Scientist: The target is an Impact N-terminal domain-containing protein from Bacillota: MAVPCITSVYGHAETECTIKKSRFIVTLQEITDEKEAGRFIERLRKQYWDASHNCYAYQIGSTGMVQKYSDAGEPAGTAGRPMLETLKKKGITNTIVIVTRYFGGIKLGAGGLIRAYSHVVSLGLDAADIADYTPYDIVTVRSTYASVSLLERIALDYHIIIAGRDFSDTVLFTLHIPQSQTVTIKTILADATNGSAQYELLGMKTIPILRPKTQSDS

The starting design is an 89-residue minibinder: SFTASVKRGSIDVRIRPRKSGRLVIDVDAEDLDEEDEAMKFISKAIRKARRRRGELRSRRDFVKEFAKELAKEFEKSDGSPEFELSYSD

The predicted pose of the binder on its target:
């Protein structure tokens, strides 16, 4: 089942790399719209007013519906474009990257620049916290005490978060269910309780889950 | 200022923290192929060091762990295991 998911830099990250005596400062920022991107670009231009180039790229939306870049005075296609392509290759959206370059006296050529800008963005992403934003349904299930162990077993087996339990003449569970599983879990609960469980959808939220790094990469 | 240095052949990578908390990585390599190799190993090393971030109490400790992971990547490569790992204040 495909569930729309946004993978973004979580918050803010900075990394600096020197290649062929040029300094590359990589600044990554989580954004939600182009107004935020614009404010961030202006802020970094002021901060790094003396830089040779303040190149940027950003992508917004689960499908990358907004994509923009600037080579900022580097030769066309050598900076912002490879930066955007790196974000796309890594599946990163709702993120702006700004690479600030101070020229170090050694010319890199067009091929060298494309490689450098791709490398420093990739390095910055590896150094940053990355979050997956997954939609969840918030659900309550009211049932009898006889069904408590069964409901807890179902939550464990399907990795459903039990956000709360309220014990009165009945038991009220508050569950956070990934949207991709909601229909399945509702059916399972109805079957397990012979239809007696009172299921109610309260709402939806998108929860950022910080991505763990893999143990090995190719 | 604290610096960790990892060298293999003509590749020299120096890693240091800035006061701002920014990680600074200086890469010297002889040609574009060595540069690509260095950047690949740096990428792997930083991901591995970050998995241990909860255990690391300082930026210096993180830089040390990063440098150790980078040295391990150089050791695992197809090339010669001749490398140097050093620290300086």

Where do they meet?

Colleague: The structures and binding effects here are all computed, not measured. The binder's third strand pairs with the target's backbone at E16 and T18. Its first helix lies along a target helix, from R115 past H119 and L123 to D126, and reaches D129 in the loop beyond.

Scientist: What does R22Y/E35L/R47E/R51A do? Binder R22 forms salt bridges with target E14 and E16. On the binder's helix, E35 touches target I19, R47 pairs with D126, and R51 meets Q215.

Colleague: Predicted affinity falls sharply. Y22 still touches target E14 and L35 adds H119, but E47 and A51 have no lasting partners. Losing salt bridges to an acidic surface is a likely cause, though no single mutation can be blamed.

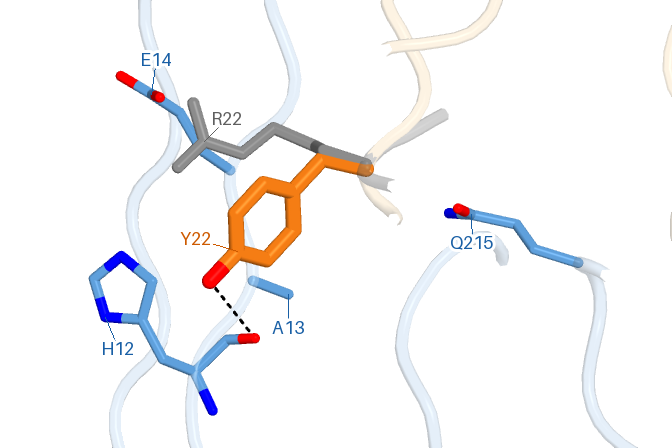
R22Y near target E14 and Q215, with the old binder overlaid on the new pose, the old side chain gray, the new orange and target residues blue. Each close-up shows one of several predicted models, with close polar atoms joined by dashes; the text goes by what most predictions agree on, which may be fewer bonds.

Scientist: And R22E/D26G/E30Q/D36N? Besides R22's contacts, binder D26 hydrogen-bonds to target T18, E30 grazes K20, and D36 engages R115 and H119.

Colleague: This variant ranks far lower than the start, and its placement is too uncertain to describe contacts. Glutamate at 22 might be repelled by target E14 and E16, while N36 lacks the charge to pair with R115.

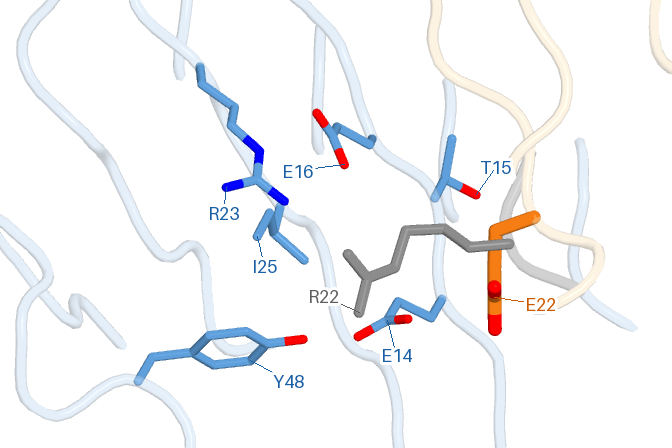
R22E with target E14, E16, R23 and Y48.

Scientist: What about R18A/R22K/R47G/R51Y? Binder R18, on the second strand, shares target E16 with R22, while R47 and R51 meet D126 and Q215.

Colleague: It is expected to be a much weaker binder. K22 keeps the salt bridge to target E16 but not E14, A18 disengages, and G47 gives up D126. Y51 rests against target K213, which apparently cannot make up for the lost charge pairing.

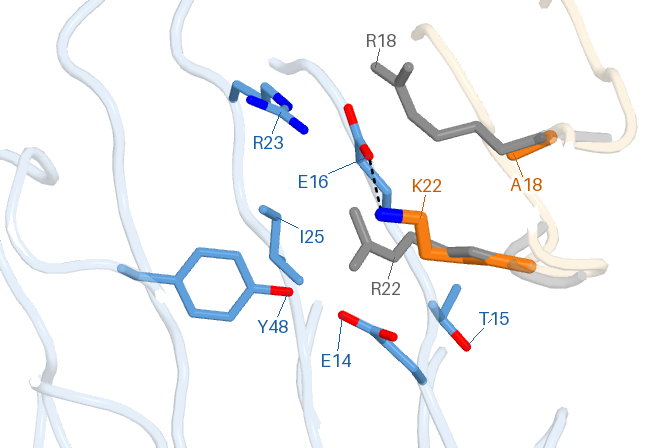
R22K and R18A with target E14, E16 and R23.

Scientist: S43Y/R50H/R51K/R53Y changes the binder's helix. S43 hydrogen-bonds to target D126, R50 and R53 pair with D129, and R51 touches Q215. How does it fare?

Colleague: The predicted effect is strongly negative, with no reliable arrangement of the complex. Bulk at 43 or the loss of arginines near target D129 could contribute.

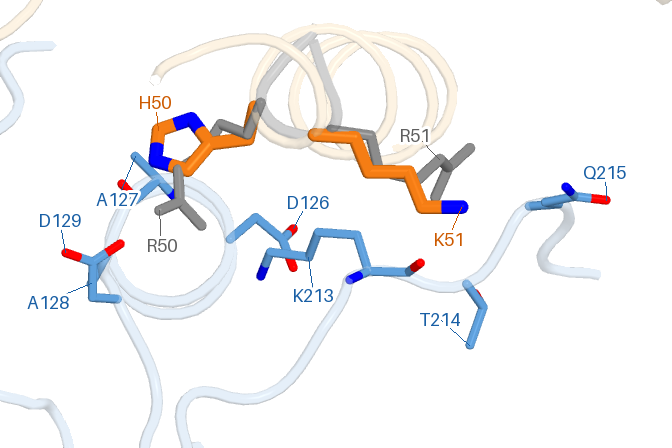
R50H and R51K overlaid on the earlier pose, near target A127, D129 and Q215.

Scientist: And R22F/V24L/M39A/R47L? Binder R22 and V24 lie against target E16, M39 against H119 and L123, and R47 against D126.

Colleague: These mutations are predicted to destabilize the complex greatly, so the start remains the working design. No trustworthy pose emerges, but removing salt bridges while shrinking a hydrophobic side chain plausibly weakens both the strand and helix contacts.

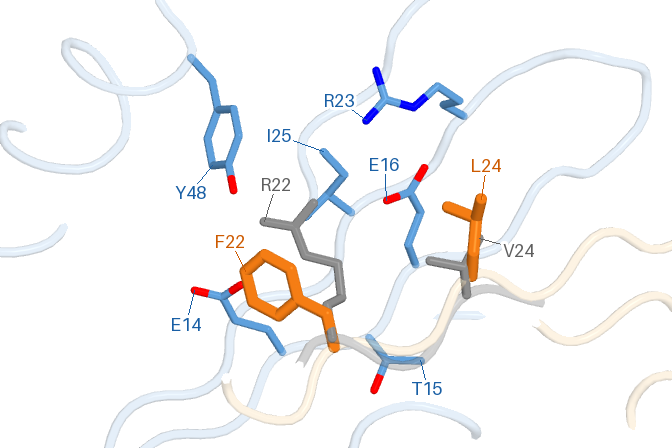
R22F and V24L overlaid on the earlier pose, near target E14, E16 and Y48.

Scientist: What does I46L do? I46, on the binder's helix, sits against target L123, D126 and A127.

Colleague: Predicted affinity rises, and I46L enters the working design. Leucine touches target D126 and A127, and binder R50 gains contact with K213. Leucine generally suits helices better than isoleucine, which may help; the contacts alone offer no clear explanation.

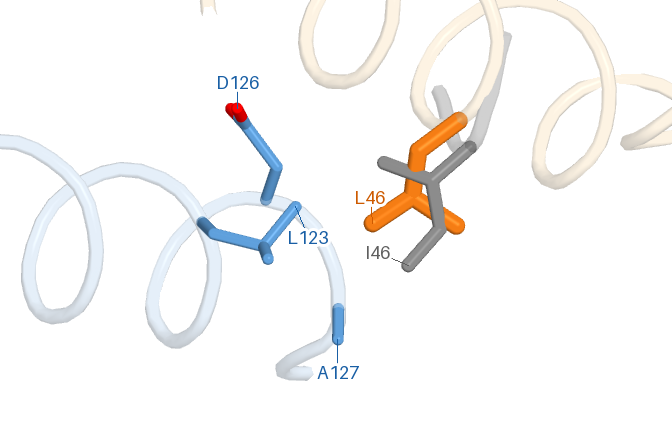
I46L with target L123, D126 and A127.

Scientist: And D26E, on the binder's pairing strand, where aspartate hydrogen-bonds to target T18?

Colleague: It ranks about the same, so D26 stays. Glutamate touches T18 without the hydrogen bond, suggesting that bond contributes little.

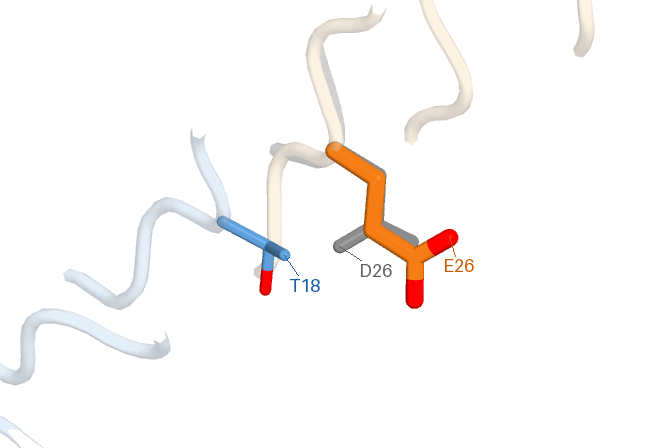
D26E beside target T18.

Scientist: How about M39F? That methionine on the binder's helix lies against target H119 and L123.

Colleague: The variant is expected to be a stronger binder and becomes the working design. Phenylalanine keeps those contacts and reaches target I19. Its ring probably fills the space between the target's strand and helix more fully.

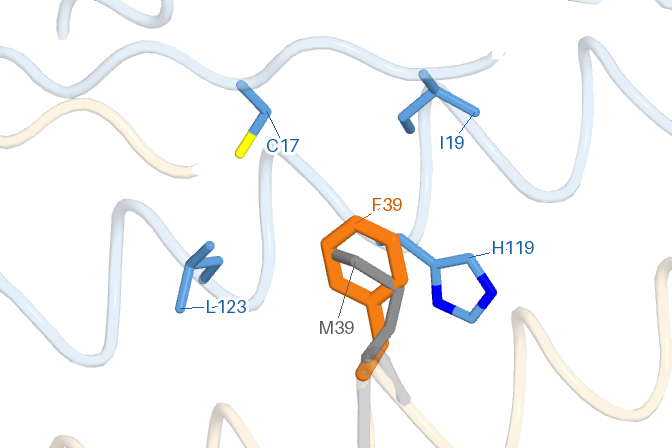
M39F with target C17, I19, H119 and L123.

Scientist: What of R22W/L23V/V27N/R53Y? Binder R22 pairs with target E14 and E16, and R53 with D129. L23 and V27 make backbone hydrogen bonds to target E16 and T18.

Colleague: Predicted affinity falls steeply. The backbone bonds survive, but W22 only brushes target E14 and T15, and Y53 has no steady partner. Lost salt bridges again seem likely to matter, even though binder R18 picks up E14.

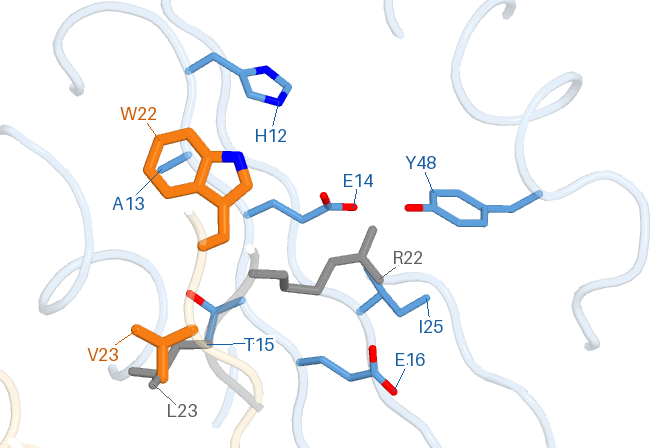
R22W and L23V with target E14, T15 and E16.

Scientist: And L23W/V24L/L32S/K44R? Binder L23 and V24 meet target E16, while on the helix L32 touches G112 and R115, and K44 touches D217.

Colleague: It ranks far lower. W23 reaches target A127 and L24 keeps E16, but S32 loses G112 and R44 disengages. Binder F39 and I42 both lose target L123, so perhaps the bulky tryptophan pushes the helix away, though its effect is not isolated.

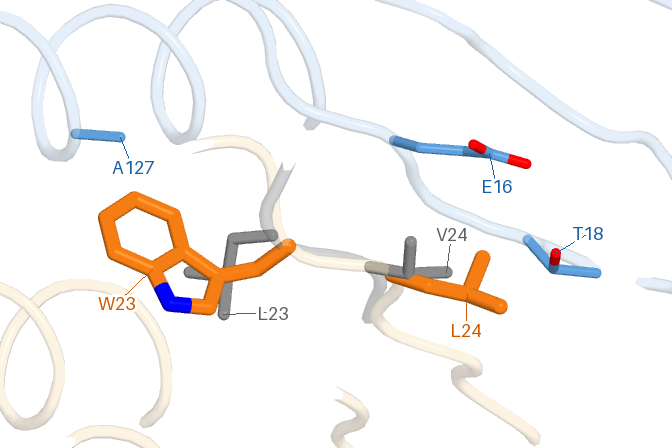
L23W and V24L with target E16, T18 and A127.

Scientist: What happens with F39L? The binder's ring currently spans target I19, H119 and L123.

Colleague: The predicted effect is large and negative, so F39 stays. Leucine keeps I19 and H119 but misses L123, and binder D36 no longer packs against H119. Hydrophobicity alone seems insufficient here without reach and shape.

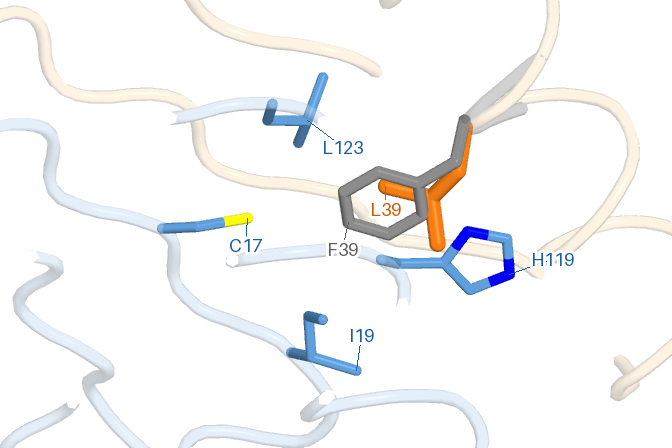
F39L with target C17, I19, H119 and L123.

Scientist: And D31T, at a binder loop position with no persistent target contact?

Colleague: Predicted affinity is essentially unchanged, and D31 stays. Threonine finds no partner either, which probably explains the tolerance, although binder L32 slips off target G112.

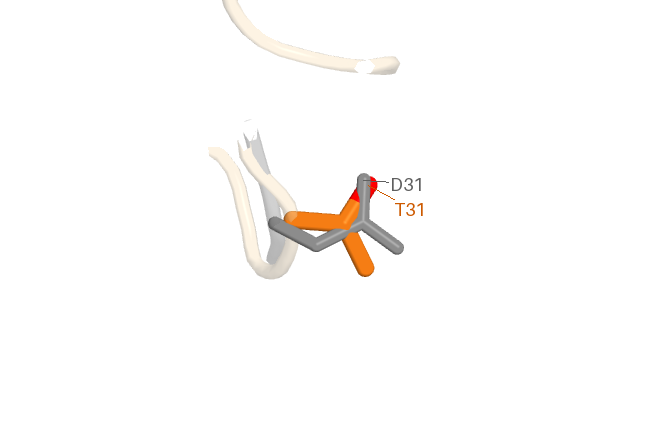
D31T, with no target residue close enough to show.

Scientist: What about R50K? Binder R50 hydrogen-bonds to the target backbone at D126, A127 and A128, pairs with D129, and lies against the like-charged K213.

Colleague: It ranks about level, and R50 is retained. Lysine keeps the bonds to D126 and A128 but loses the salt bridge. Moving away from K213 may offset that loss, or the bridge may matter little.

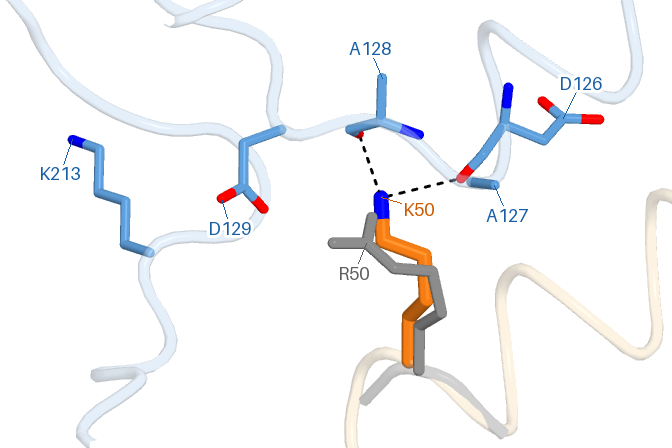
R50K with target D126, A127, A128, D129 and K213.

Scientist: How does I25V/A29F/E35M/S43R fare? Binder I25 pairs with the target strand and touches L123, and A29, in a loop, grazes K20. E35 now touches target H119, and S43 hydrogen-bonds to D126.

Colleague: The combination is predicted to stabilize the complex and becomes the working design. V25 preserves the old contacts. F29 lies against target I19 and K20, with a backbone hydrogen bond to K20, and M35 covers R115, A116 and H119. R43 touches target S122 and L123 and pairs with D126, despite nearby K90. Binder F39 exchanges L123 for C17. Broader packing and the new salt bridge probably help, but the credit belongs to the set.

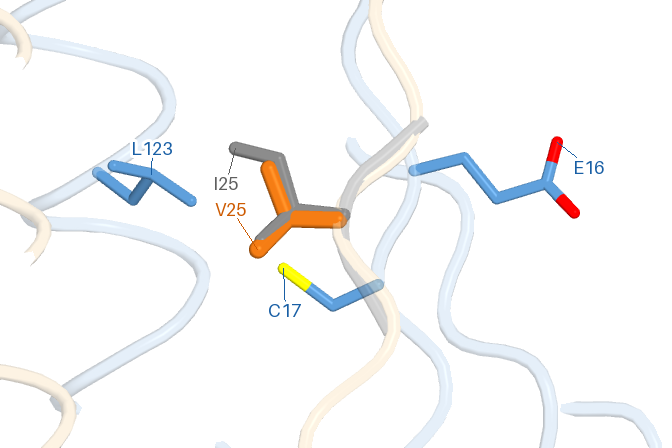
I25V with target E16, C17 and L123.

Scientist: And E30D, where the binder's loop just brushes target K20?

Colleague: The predicted effect is neutral, so E30 stays. Aspartate is similarly peripheral, which may be why shortening the side chain matters little. Binder M35 adds contact with target I19 without evident benefit.

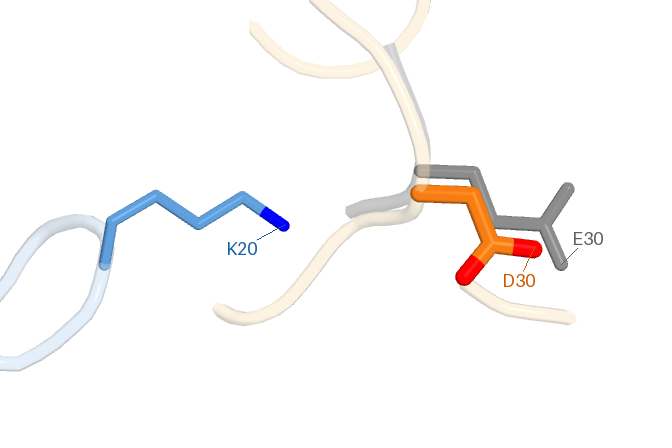
E30D near target K20.

Scientist: What does I42V do? I42, on the binder's helix, rests on target L123.

Colleague: Predicted affinity holds steady, and I42 is kept. Valine still reaches L123, so the extra methyl group appears dispensable.

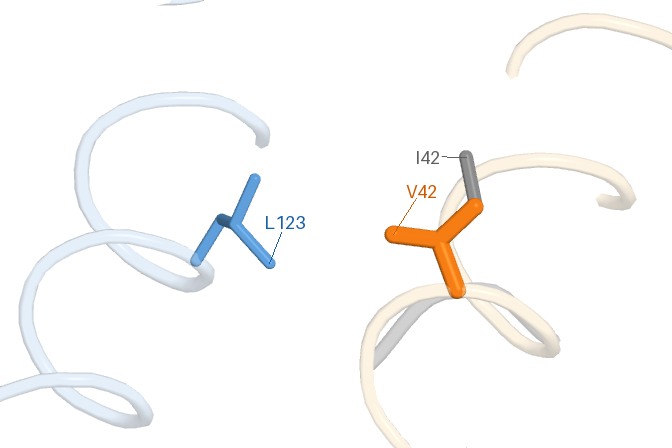
I42V beside target L123.

Scientist: And L32E? Binder L32 touches target G112 and R115, with a backbone hydrogen bond to R115.

Colleague: It is expected to bind about as well, and L32 stays. Glutamate forms a salt bridge with R115 and a hydrogen bond to the G112 backbone. The cost of stripping water from its charge may cancel those gains.

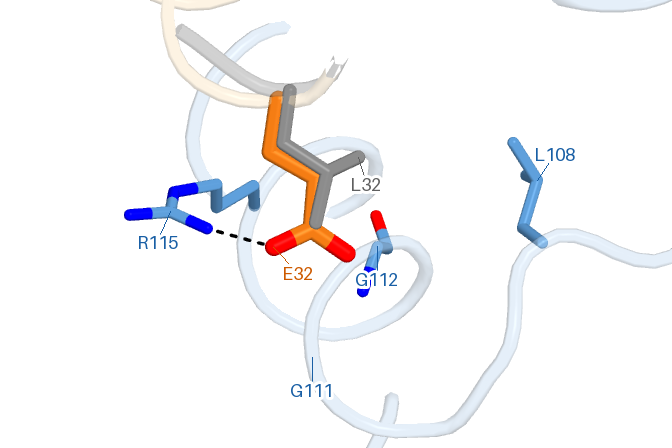
L32E with target G111, G112 and R115.

Scientist: Which design ranks highest overall?

Colleague: The one carrying I25V/A29F/E35M/M39F/S43R/I46L. It ranks far higher than the start and has a confidently predicted interface: SFTASVKRGSIDVRIRPRKSGRLVVDVDFEDLDEMDEAFKFIRKALRKARRRRGELRSRRDFVKEFAKELAKEFEKSDGSPEFELSYSD

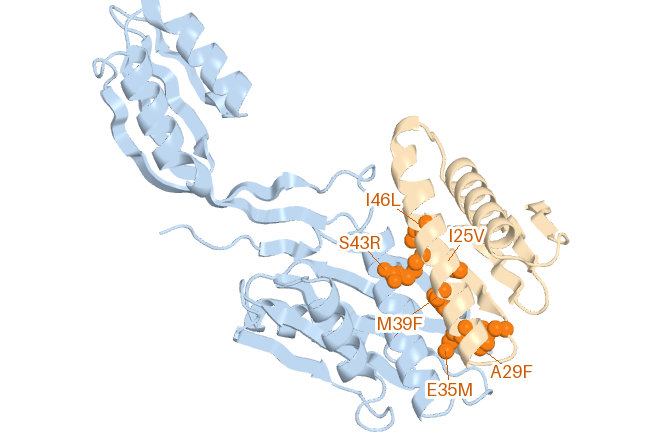
The final complex, with the target pale blue, the binder pale orange and side chains that differ from the start as orange spheres.

Scientist: So what does this target want from a binder?

Colleague: The predictions favor a strand whose backbone at 23, 25 and 27 pairs with target E16 and T18, beside a helix that covers I19, H119 and L123 with hydrophobic side chains. Binder F39 and L46 have the clearest support, each from a single mutation. V25, F29, M35 and R43 are favored as a group.

Around that core, the predictions favor complementary charges: binder R18 and R22 at the target's E14 and E16 patch, R43 and R47 at D126, and D33 and D36 at R115. Either arginine or lysine at 50 can hydrogen-bond to the target backbone. The single substitutions at binder 26, 30, 31, 32 and 42 make little predicted difference.

They argue against leucine at 39 and against stripping arginines from the interface. Every variant replacing R22 ranks far lower, although each also carries other mutations. The same caveat applies to tryptophan at 23 and serine at 32, which are disfavored only as part of a set.